Tuning an antibody against a GNAT acetyltransferase

The target, a GNAT family acetyltransferase from Actinomycetes: MIHRVSAAEPRLLTLAVRRFGGGGTGAAAFTATPGTIAFVAADGDDVQGWCWGYLLPRPDGTSMLYLHNLEVAPQHRRRGVGRGLLSAFLQAGVRAGARTMFLITGEHNTAARRLYESMGAGLATQGPTVNYWFVLPATE

The starting antibody Fv: VH: QVQLKESGPGLVAPSQSLSITCTVSGFSVTSYNVHWVRQPPGKGLEWLGVIYQTGGTDYNSALMSRLSINRDNSKSQVFLKLNSLQTDDTAIYYCARLLMSGFLGLAYWGQGTLVTVSA VL: DIQMTQSPASLSASVGETVTITCRASENIYNLLAWYQHKQGKSPQLLVYNADLLAEGVPSRFSGSGSGTQFSLKINSLQPEDFGSYYCQHSLSEPYTFGGGTKLEIK

Predicted starting complex, target first:
């Protein structure tokens, strides 16, 4: 089953954070934040995969979708869980008015690239891009 | 305007090879996956294969030993080749494109081309 | 391979009736299902994708529903142009097989 996680019932997201993210208590706060979207694939408490990201409003009144993470547990790979999660995430974005989606994956992550390309994703039309990171100081 | 058009041989003898060209306009073959589908007389639709934006392919497992899909990006063409033809390969052959990325419905179809395999 | 079982194989109905066509997948395909209309001598036309999203230009009397292994296409208030064949197709993994089809005929 693929479940959309909500602020009212963040339990499956907490389990997924435990399974894939090493623990933490941020699931409820994440789901309560406007514009967040998360799905968990699970059979009861057996978390098989998850995805999460954001609906991003733009100044022109349109929205776009950003998929930040999609992971499937090794024992559940190649069974369509990743496609199911991605499809659910995309559908949620369409229903929320998003017109495009982007994501970033490692150039050599062949499994992830195959998933996205098989679902019809294309590379950025402006050509190759690079990703820069700033590390920001902690606040007091 | 998105358009696809199949061009095929019409009549082909058994044991020969079938070649069908799908000529597209209104989009780039490197921007959308292109699928091939056929319909034998009196039967339903049968998915044959796909060429992905990257040039990779996947095929119906029942046909993969005889089937290949290639493309020529500069001519906006996708090619279907089916070897060792049998009479039950008689069908209308279609090429088709996805509605949009991420949504796997086939929204744009060619008109189809009938191929008859007969001695 | 994933088998798609459509029912009924054929159906007779009158203009103005409401009909439902079903499609069952041999394994969980989530919402990765499309519905097509195919009239003889014409190319197939996409009606519904991702189980319940209506393709542009398709009349609102068409609706899709379901998830997992059980799916339906509902046509409210049939019109003369709705008679023809209907197919489901999954897109979980290759091969992306079609159902066997449902022929909708005028009564």
């Amino acid at each position: 089953m693929i479940h959309r996680v909500s602020a009212a019932e963040p339990r499956l997201l907490t389990l997924a954070v435990r399974r894939f993210g090493g623990g933490g208590t941020g699931a409820a706060a994440f789901t309560a934040t406007p514009g967040t979207i998360a799905f968990v694939a699970a059979d009861g408490d057996d978390v098989q995969g998850w995805c999460w990201g954001y609906l991003l409003p733009r100044p022109d009144g349109t929205s776009m979708l950003y998929l930040h993470n999609l992971e499937v547990a090794p024992q559940h790979r190649r069974r369509g869980v990743g496609r199911g999660l991605l499809s659910a995430f995309l559908q949620a974005g369409v229903r929320a008015g998003a017109r495009t989606m982007f994501l970033i994956t490692g150039e050599h992550n062949t499994a992830a690239r195959r998933l996205y390309e098989s679902m019809g994703a294309g590379l950025a039309t402006q050509g190759p891009t690079v990703n820069y990171w700033f590390v920001l100081p902690a606040t007091e | 305007q998105v358009q696809l058009k199949e061009s095929g041989p019409g009549l082909v003898a058994p044991s020969q090879s079938l070649s069908i060209t799908c000529t597209v306009s209104g989009f780039s073959v490197t921007s959308y996956n292109v699928h091939w589908v056929r319909q034998p007389p009196g039967k339903g639709l049968e998915w044959l294969g796909v060429i992905y934006q990257t040039g990779g392919t996947d095929y119906n497992s029942a046909l993969m030993s005889r089937l290949s899909i290639n493309r020529d990006n500069s001519k906006s063409q996708v090619f279907l080749k089916l070897n060792s033809l049998q009479t039950d390969d008689t069908a209308i052959y279609y090429c088709a494109r996805l509605l949009m990325s991420g949504f796997l419905g086939l929204a744009y179809w060619g008109q189809g081309t009938l191929v008859t395999v007969s001695a | 391979d994933i088998q798609m079982t459509q029912s009924p194989a054929s159906l007779s109905a009158s203009v103005g009736e409401t009909v439902t066509i079903t499609c069952r997948a041999s394994e969980n395909i989530y919402n990765l299902l499309a519905w097509y209309q195919h009239k003889q001598g014409k190319s197939p036309q996409l009606l519904v994708y991702n189980a319940d999203l209506l393709a542009e230009g398709v009349p609102s009397r068409f609706s899709g529903s379901g998830s997992g292994t059980q799916f339906s296409l509902k046509i409210n208030s049939l019109q003369p142009e709705d008679f023809g064949s209907y197919y489901c197709q999954h897109s979980l993994s290759e091969p992306y097989t079609f159902g066997g089809g449902t022929k909708l005929e005028i009564k």

The site centers on two helical stretches of the target. The light chain meets the one bearing R83, S87 and Q91, while the heavy chain covers E117 to M119 and the loop that follows at G120. Residues are numbered sequentially along each chain.

Every structure here is predicted, and every binding outcome is inferred from those structures, with nothing measured. Each mutant is built on and compared with the working design, the best so far.

What happens when heavy-chain S101W and F103R are combined with light-chain N50D?

Prediction: The calculation strongly disfavors this mutant. Originally, S101 lies against target G120, F103 against target L90 and V94, and N50 hydrogen-bonds to target S87. The mutant cannot be placed reliably. Putting a charge on a hydrophobic patch could be costly, but no mutation can be singled out.

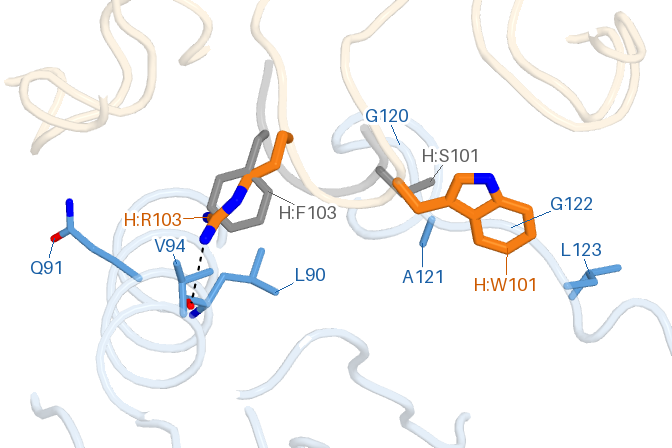
Heavy-chain F103R and S101W near target L90, V94 and G120, with old side chains gray, new ones orange and target residues blue. Only one of the repeated predictions is pictured each time, with dashes for its possible hydrogen bonds; the discussion ignores those that don't recur across predictions.

What does light-chain Y30F do?

Prediction: Binding is essentially unchanged. Phenylalanine keeps the tyrosine's contacts with target I2, V81 and G84 and adds G80, suggesting that the hydroxyl contributes little on this nonpolar surface. Y30 stays.

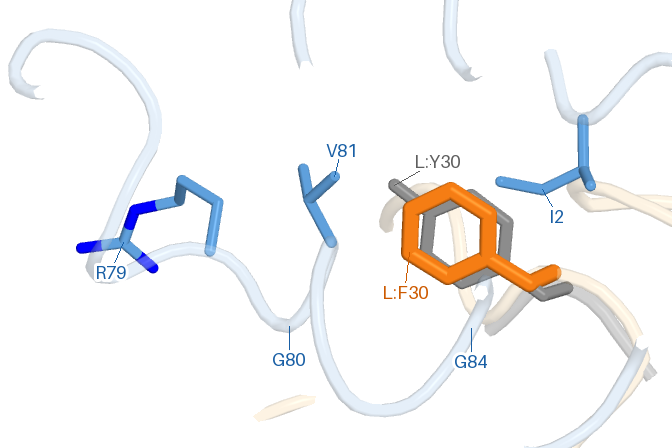
Light-chain Y30F with target I2, G80, V81 and G84.

How do light-chain Y30T, L32N and D52Y fare together?

Prediction: They greatly destabilize the modelled complex. The mutations remove the ring at 30, the leucine lying against target R83 and S87, and an aspartate that hydrogen-bonds to target Q91 and pairs with R95. No dependable binding geometry emerges, and the losses cannot be weighed separately.

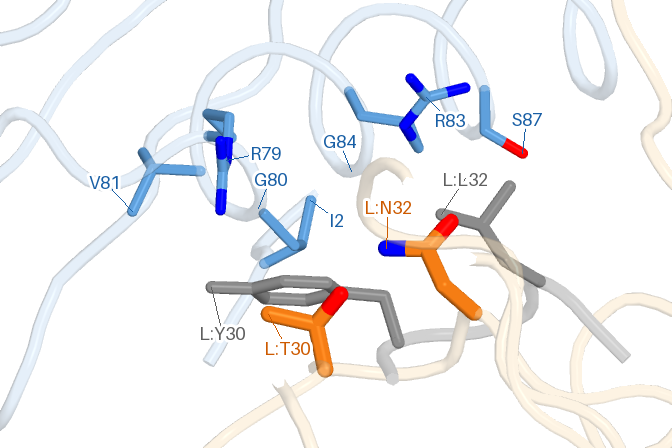
Light-chain Y30T and L32N with target I2, V81, R83 and S87.

What about heavy-chain S101M alone?

Prediction: Computed binding is weaker. Serine sits against target G120, and with methionine the antibody's placement becomes uncertain. A long side chain may not fit so close to the target backbone.

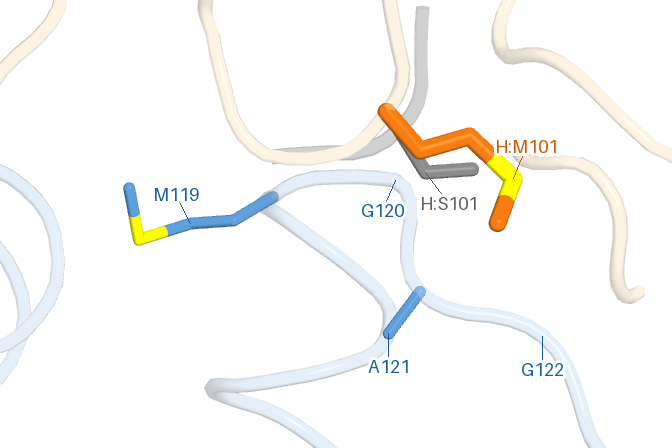
Heavy-chain S101M beside target M119 to G122.

How does light-chain Y30Q compare?

Prediction: It is expected to impair binding, and its structure is too uncertain to read contacts from. Since phenylalanine is tolerated here, the patch around target I2 and V81 probably prefers a ring to a flexible, polar amide.

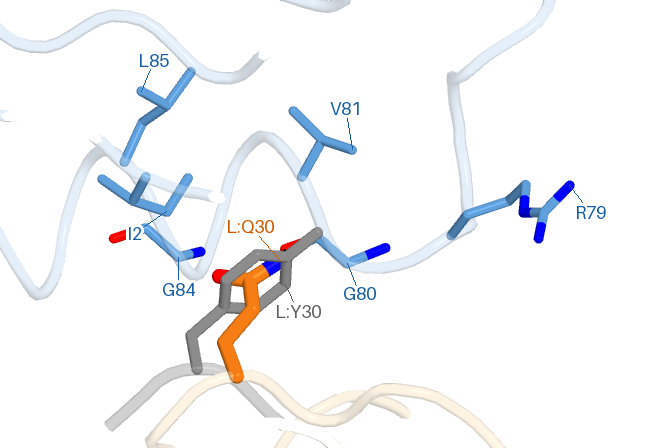
Light-chain Y30Q with target I2, V81 and G84.

What is the effect of light-chain Y96W?

Prediction: This mutant is strongly favored by the calculation and becomes the working design. Tyrosine hydrogen-bonds to target R83, whereas tryptophan only grazes it. Light-chain E94 now forms a salt bridge with R83, and hydrogen bonds appear from heavy-chain T54 to target E117 and light-chain N50 to target Q91.

Meanwhile, heavy-chain N33 and light-chain D52 lose their hydrogen bonds to target S118 and Q91, and heavy-chain S101 leaves G120. The benefit may be indirect, with the larger ring shifting the interface so that R83 finds a charged partner.

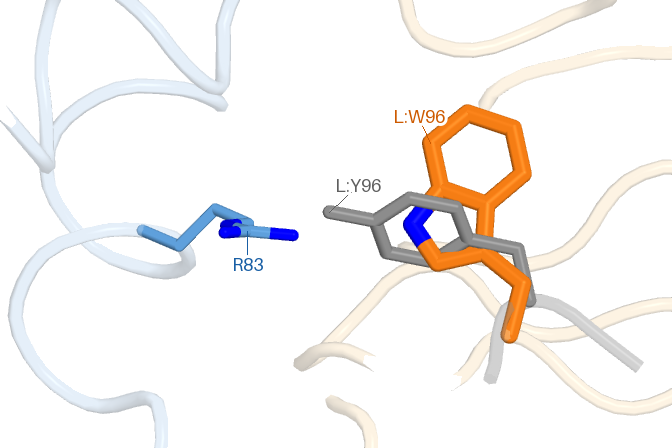
Light-chain Y96W beside target R83.

Does heavy-chain Y52L change anything?

Prediction: The calculation finds little difference. The side chain's contact moves from target S118 to R114 and E117, and heavy-chain S101 returns to G120. An aromatic ring seems optional here, but the mutation is not kept.

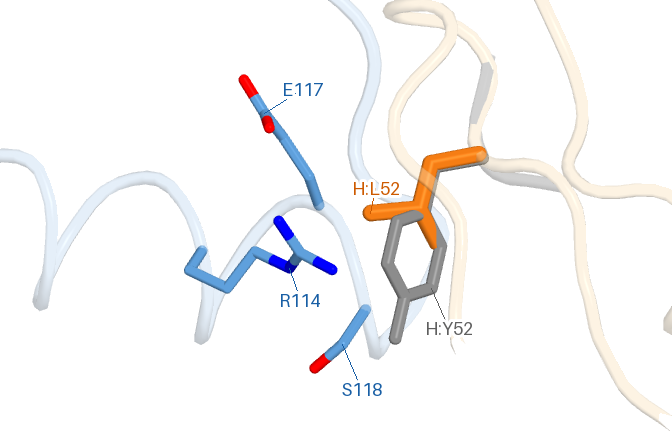
Heavy-chain Y52L with target R114, E117 and S118.

What follows from light-chain N31D?

Prediction: Modelled binding is stronger, and D31 joins the working design. Asparagine hydrogen-bonds to target S87 and Q91. Aspartate keeps only the Q91 bond, while light-chain N50 loses its own bond to that residue. A carboxylate may be a better acceptor for the glutamine amide, though the contacts alone do not explain the gain.

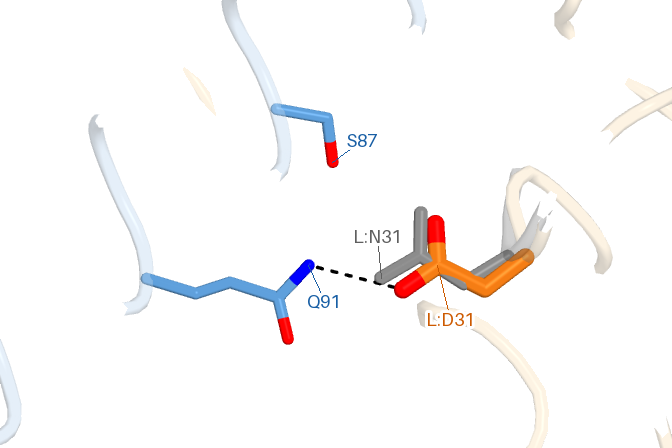
Light-chain N31D with target S87 and Q91.

How does heavy-chain T54K fare with light-chain N28Y and N50H?

Prediction: The trio is predicted to destabilize the complex severely. Lysine replaces threonine's hydrogen bond to target E117 with a salt bridge, but also approaches the positive target R113. Histidine at 50 trades contact with target Q91 for a hydrogen bond to S87, and position 28 still only brushes target M1. Heavy-chain Y52 also loses contact with E117. Charge repulsion is a plausible cost, although it is not tested alone.

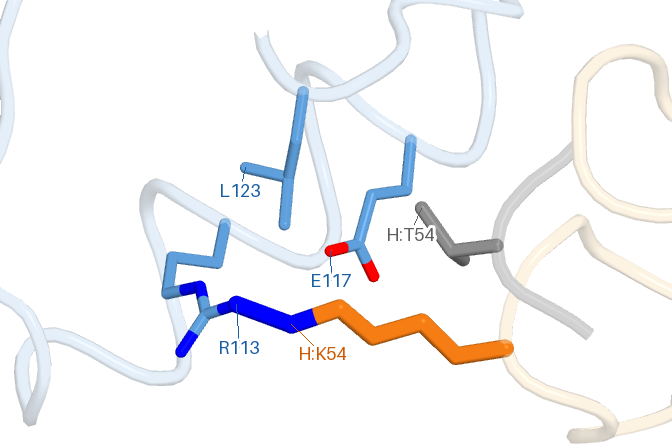
Heavy-chain T54K with target R113 and E117.

What does light-chain L92A do?

Prediction: Computed binding holds about level. Leucine rests against target G80, and its backbone hydrogen-bonds to target R83. Alanine hardly reaches either, but light-chain Y30 picks up G80, perhaps compensating. L92 stays.

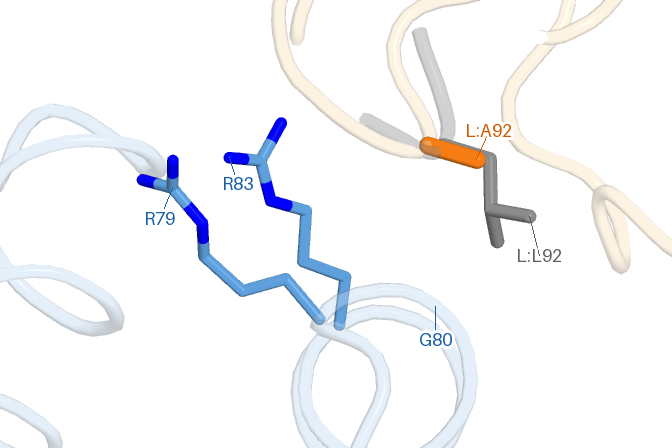
Light-chain L92A with target R79, G80 and R83.

What if heavy-chain L98V, F103Y and L104F are made together?

Prediction: Expected binding is much weaker. Valine loses leucine's faint contact with target G120. F103 lies across target L90, Q91 and V94, but tyrosine only skims V94. Phenylalanine at 104 keeps target M119 and adds R83. Heavy-chain N33 and Q53 gain hydrogen bonds to the target backbone, while Y52 loses E117. The lost hydrophobic packing at 103 may matter, but the effects are entangled.

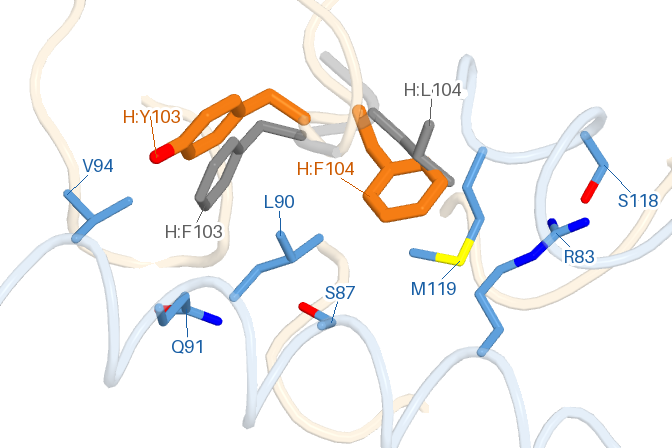
Heavy-chain F103Y and L104F with target R83, L90, V94 and M119.

How do heavy-chain Y52F and L98M behave with light-chain S93T?

Prediction: Together they are predicted to improve binding, and all three enter the working design. F52 keeps target E117 and S118 while giving up R114. Methionine settles against target G120, which leucine scarcely reaches, and threonine meets target R79, where serine had only a glancing contact with R83.

Heavy-chain N33 also regains its hydrogen bond to the target S118 backbone, and heavy-chain Q53 gains contact with A121. These modest changes may make a closer fit, but the credit belongs to the group.

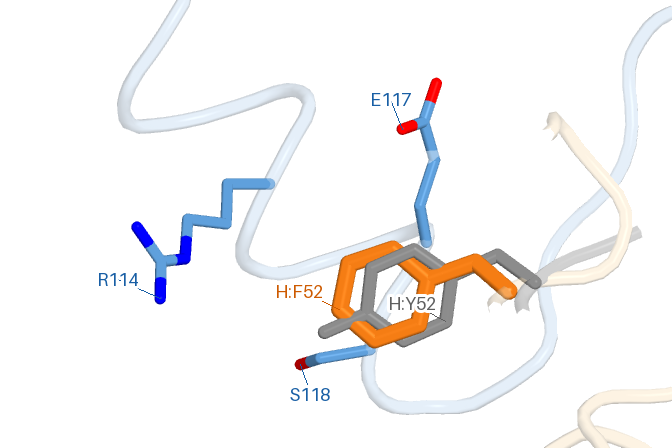
Heavy-chain Y52F with target R114, E117 and S118.

What comes of heavy-chain Q53N?

Prediction: The calculation has no clear preference. Glutamine hydrogen-bonds to the target G120 backbone and lies along A121 and G122. The shorter asparagine trades that packing for a hydrogen bond to the A121 backbone, apparently an even exchange. Q53 stays.

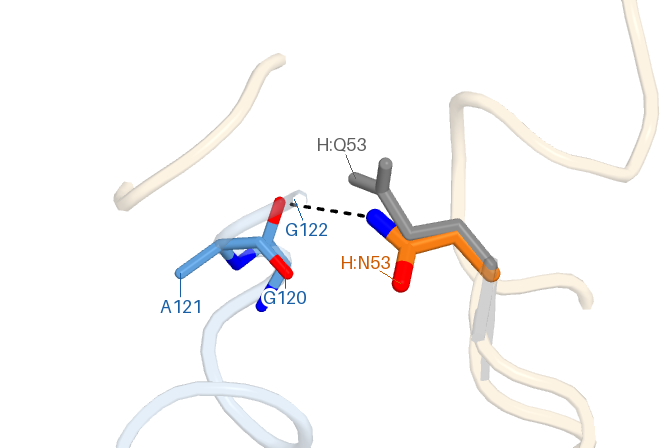
Heavy-chain Q53N with target G120, A121 and G122.

How does light-chain L92A behave in the current working design?

Prediction: Modelled binding again changes little. Alanine largely surrenders the contact with target G80 and the backbone hydrogen bond to R83. Light-chain Y30 gains target G80 but loses M1, and light-chain D31 gains a hydrogen bond to S87. Neighbors again seem to compensate, and L92 is retained.

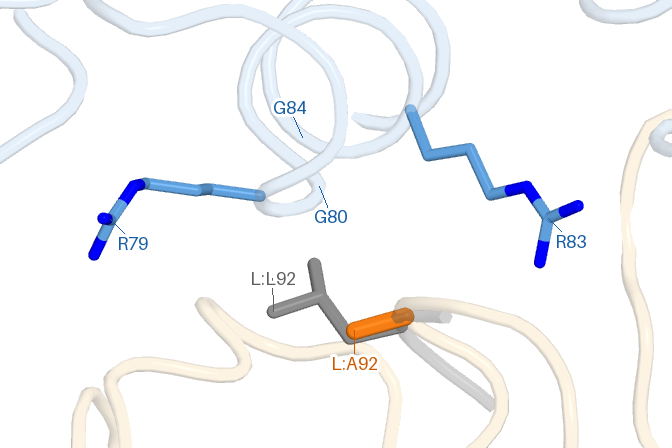
Light-chain L92A with target R79, G80, R83 and G84.

The best design overall carries heavy-chain Y52F and L98M and light-chain N31D, S93T and Y96W. Its interface is confidently modelled, and its predicted binding is far stronger than at the start.

Its sequence: VH: QVQLKESGPGLVAPSQSLSITCTVSGFSVTSYNVHWVRQPPGKGLEWLGVIFQTGGTDYNSALMSRLSINRDNSKSQVFLKLNSLQTDDTAIYYCARMLMSGFLGLAYWGQGTLVTVSA VL: DIQMTQSPASLSASVGETVTITCRASENIYDLLAWYQHKQGKSPQLLVYNADLLAEGVPSRFSGSGSGTQFSLKINSLQPEDFGSYYCQHSLTEPWTFGGGTKLEIK

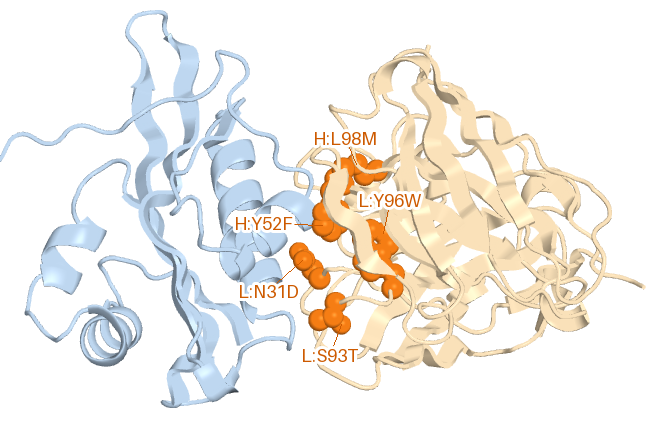
The final complex, with the target pale blue, the antibody pale orange and side chains that differ from the start as orange spheres.

On the light chain, the predictions favor an aromatic ring at 30 near target I2 and G84, aspartate at 31 for target Q91, and tryptophan at 96. Target R83 is a hub, held by the E94 salt bridge, L32 and the backbone at 91 and 92, although 92 tolerates alanine.

On the heavy chain, they favor keeping hydrophobic F103 against target V94 and L104 against M119, with a small residue at 101. N33, an amide at 53 and the G102 backbone supply hydrogen bonds to the target backbone, while T54 engages E117 and D58 pairs with R114. Position 52 accepts a ring or leucine, and M98 is favored in company with F52 and light-chain T93.

The calculations argue against glutamine at light-chain 30 and methionine at heavy-chain 101. Arginine or tyrosine at heavy-chain 103 and lysine near target R113 also deserve caution, though they appear only in disfavored combinations.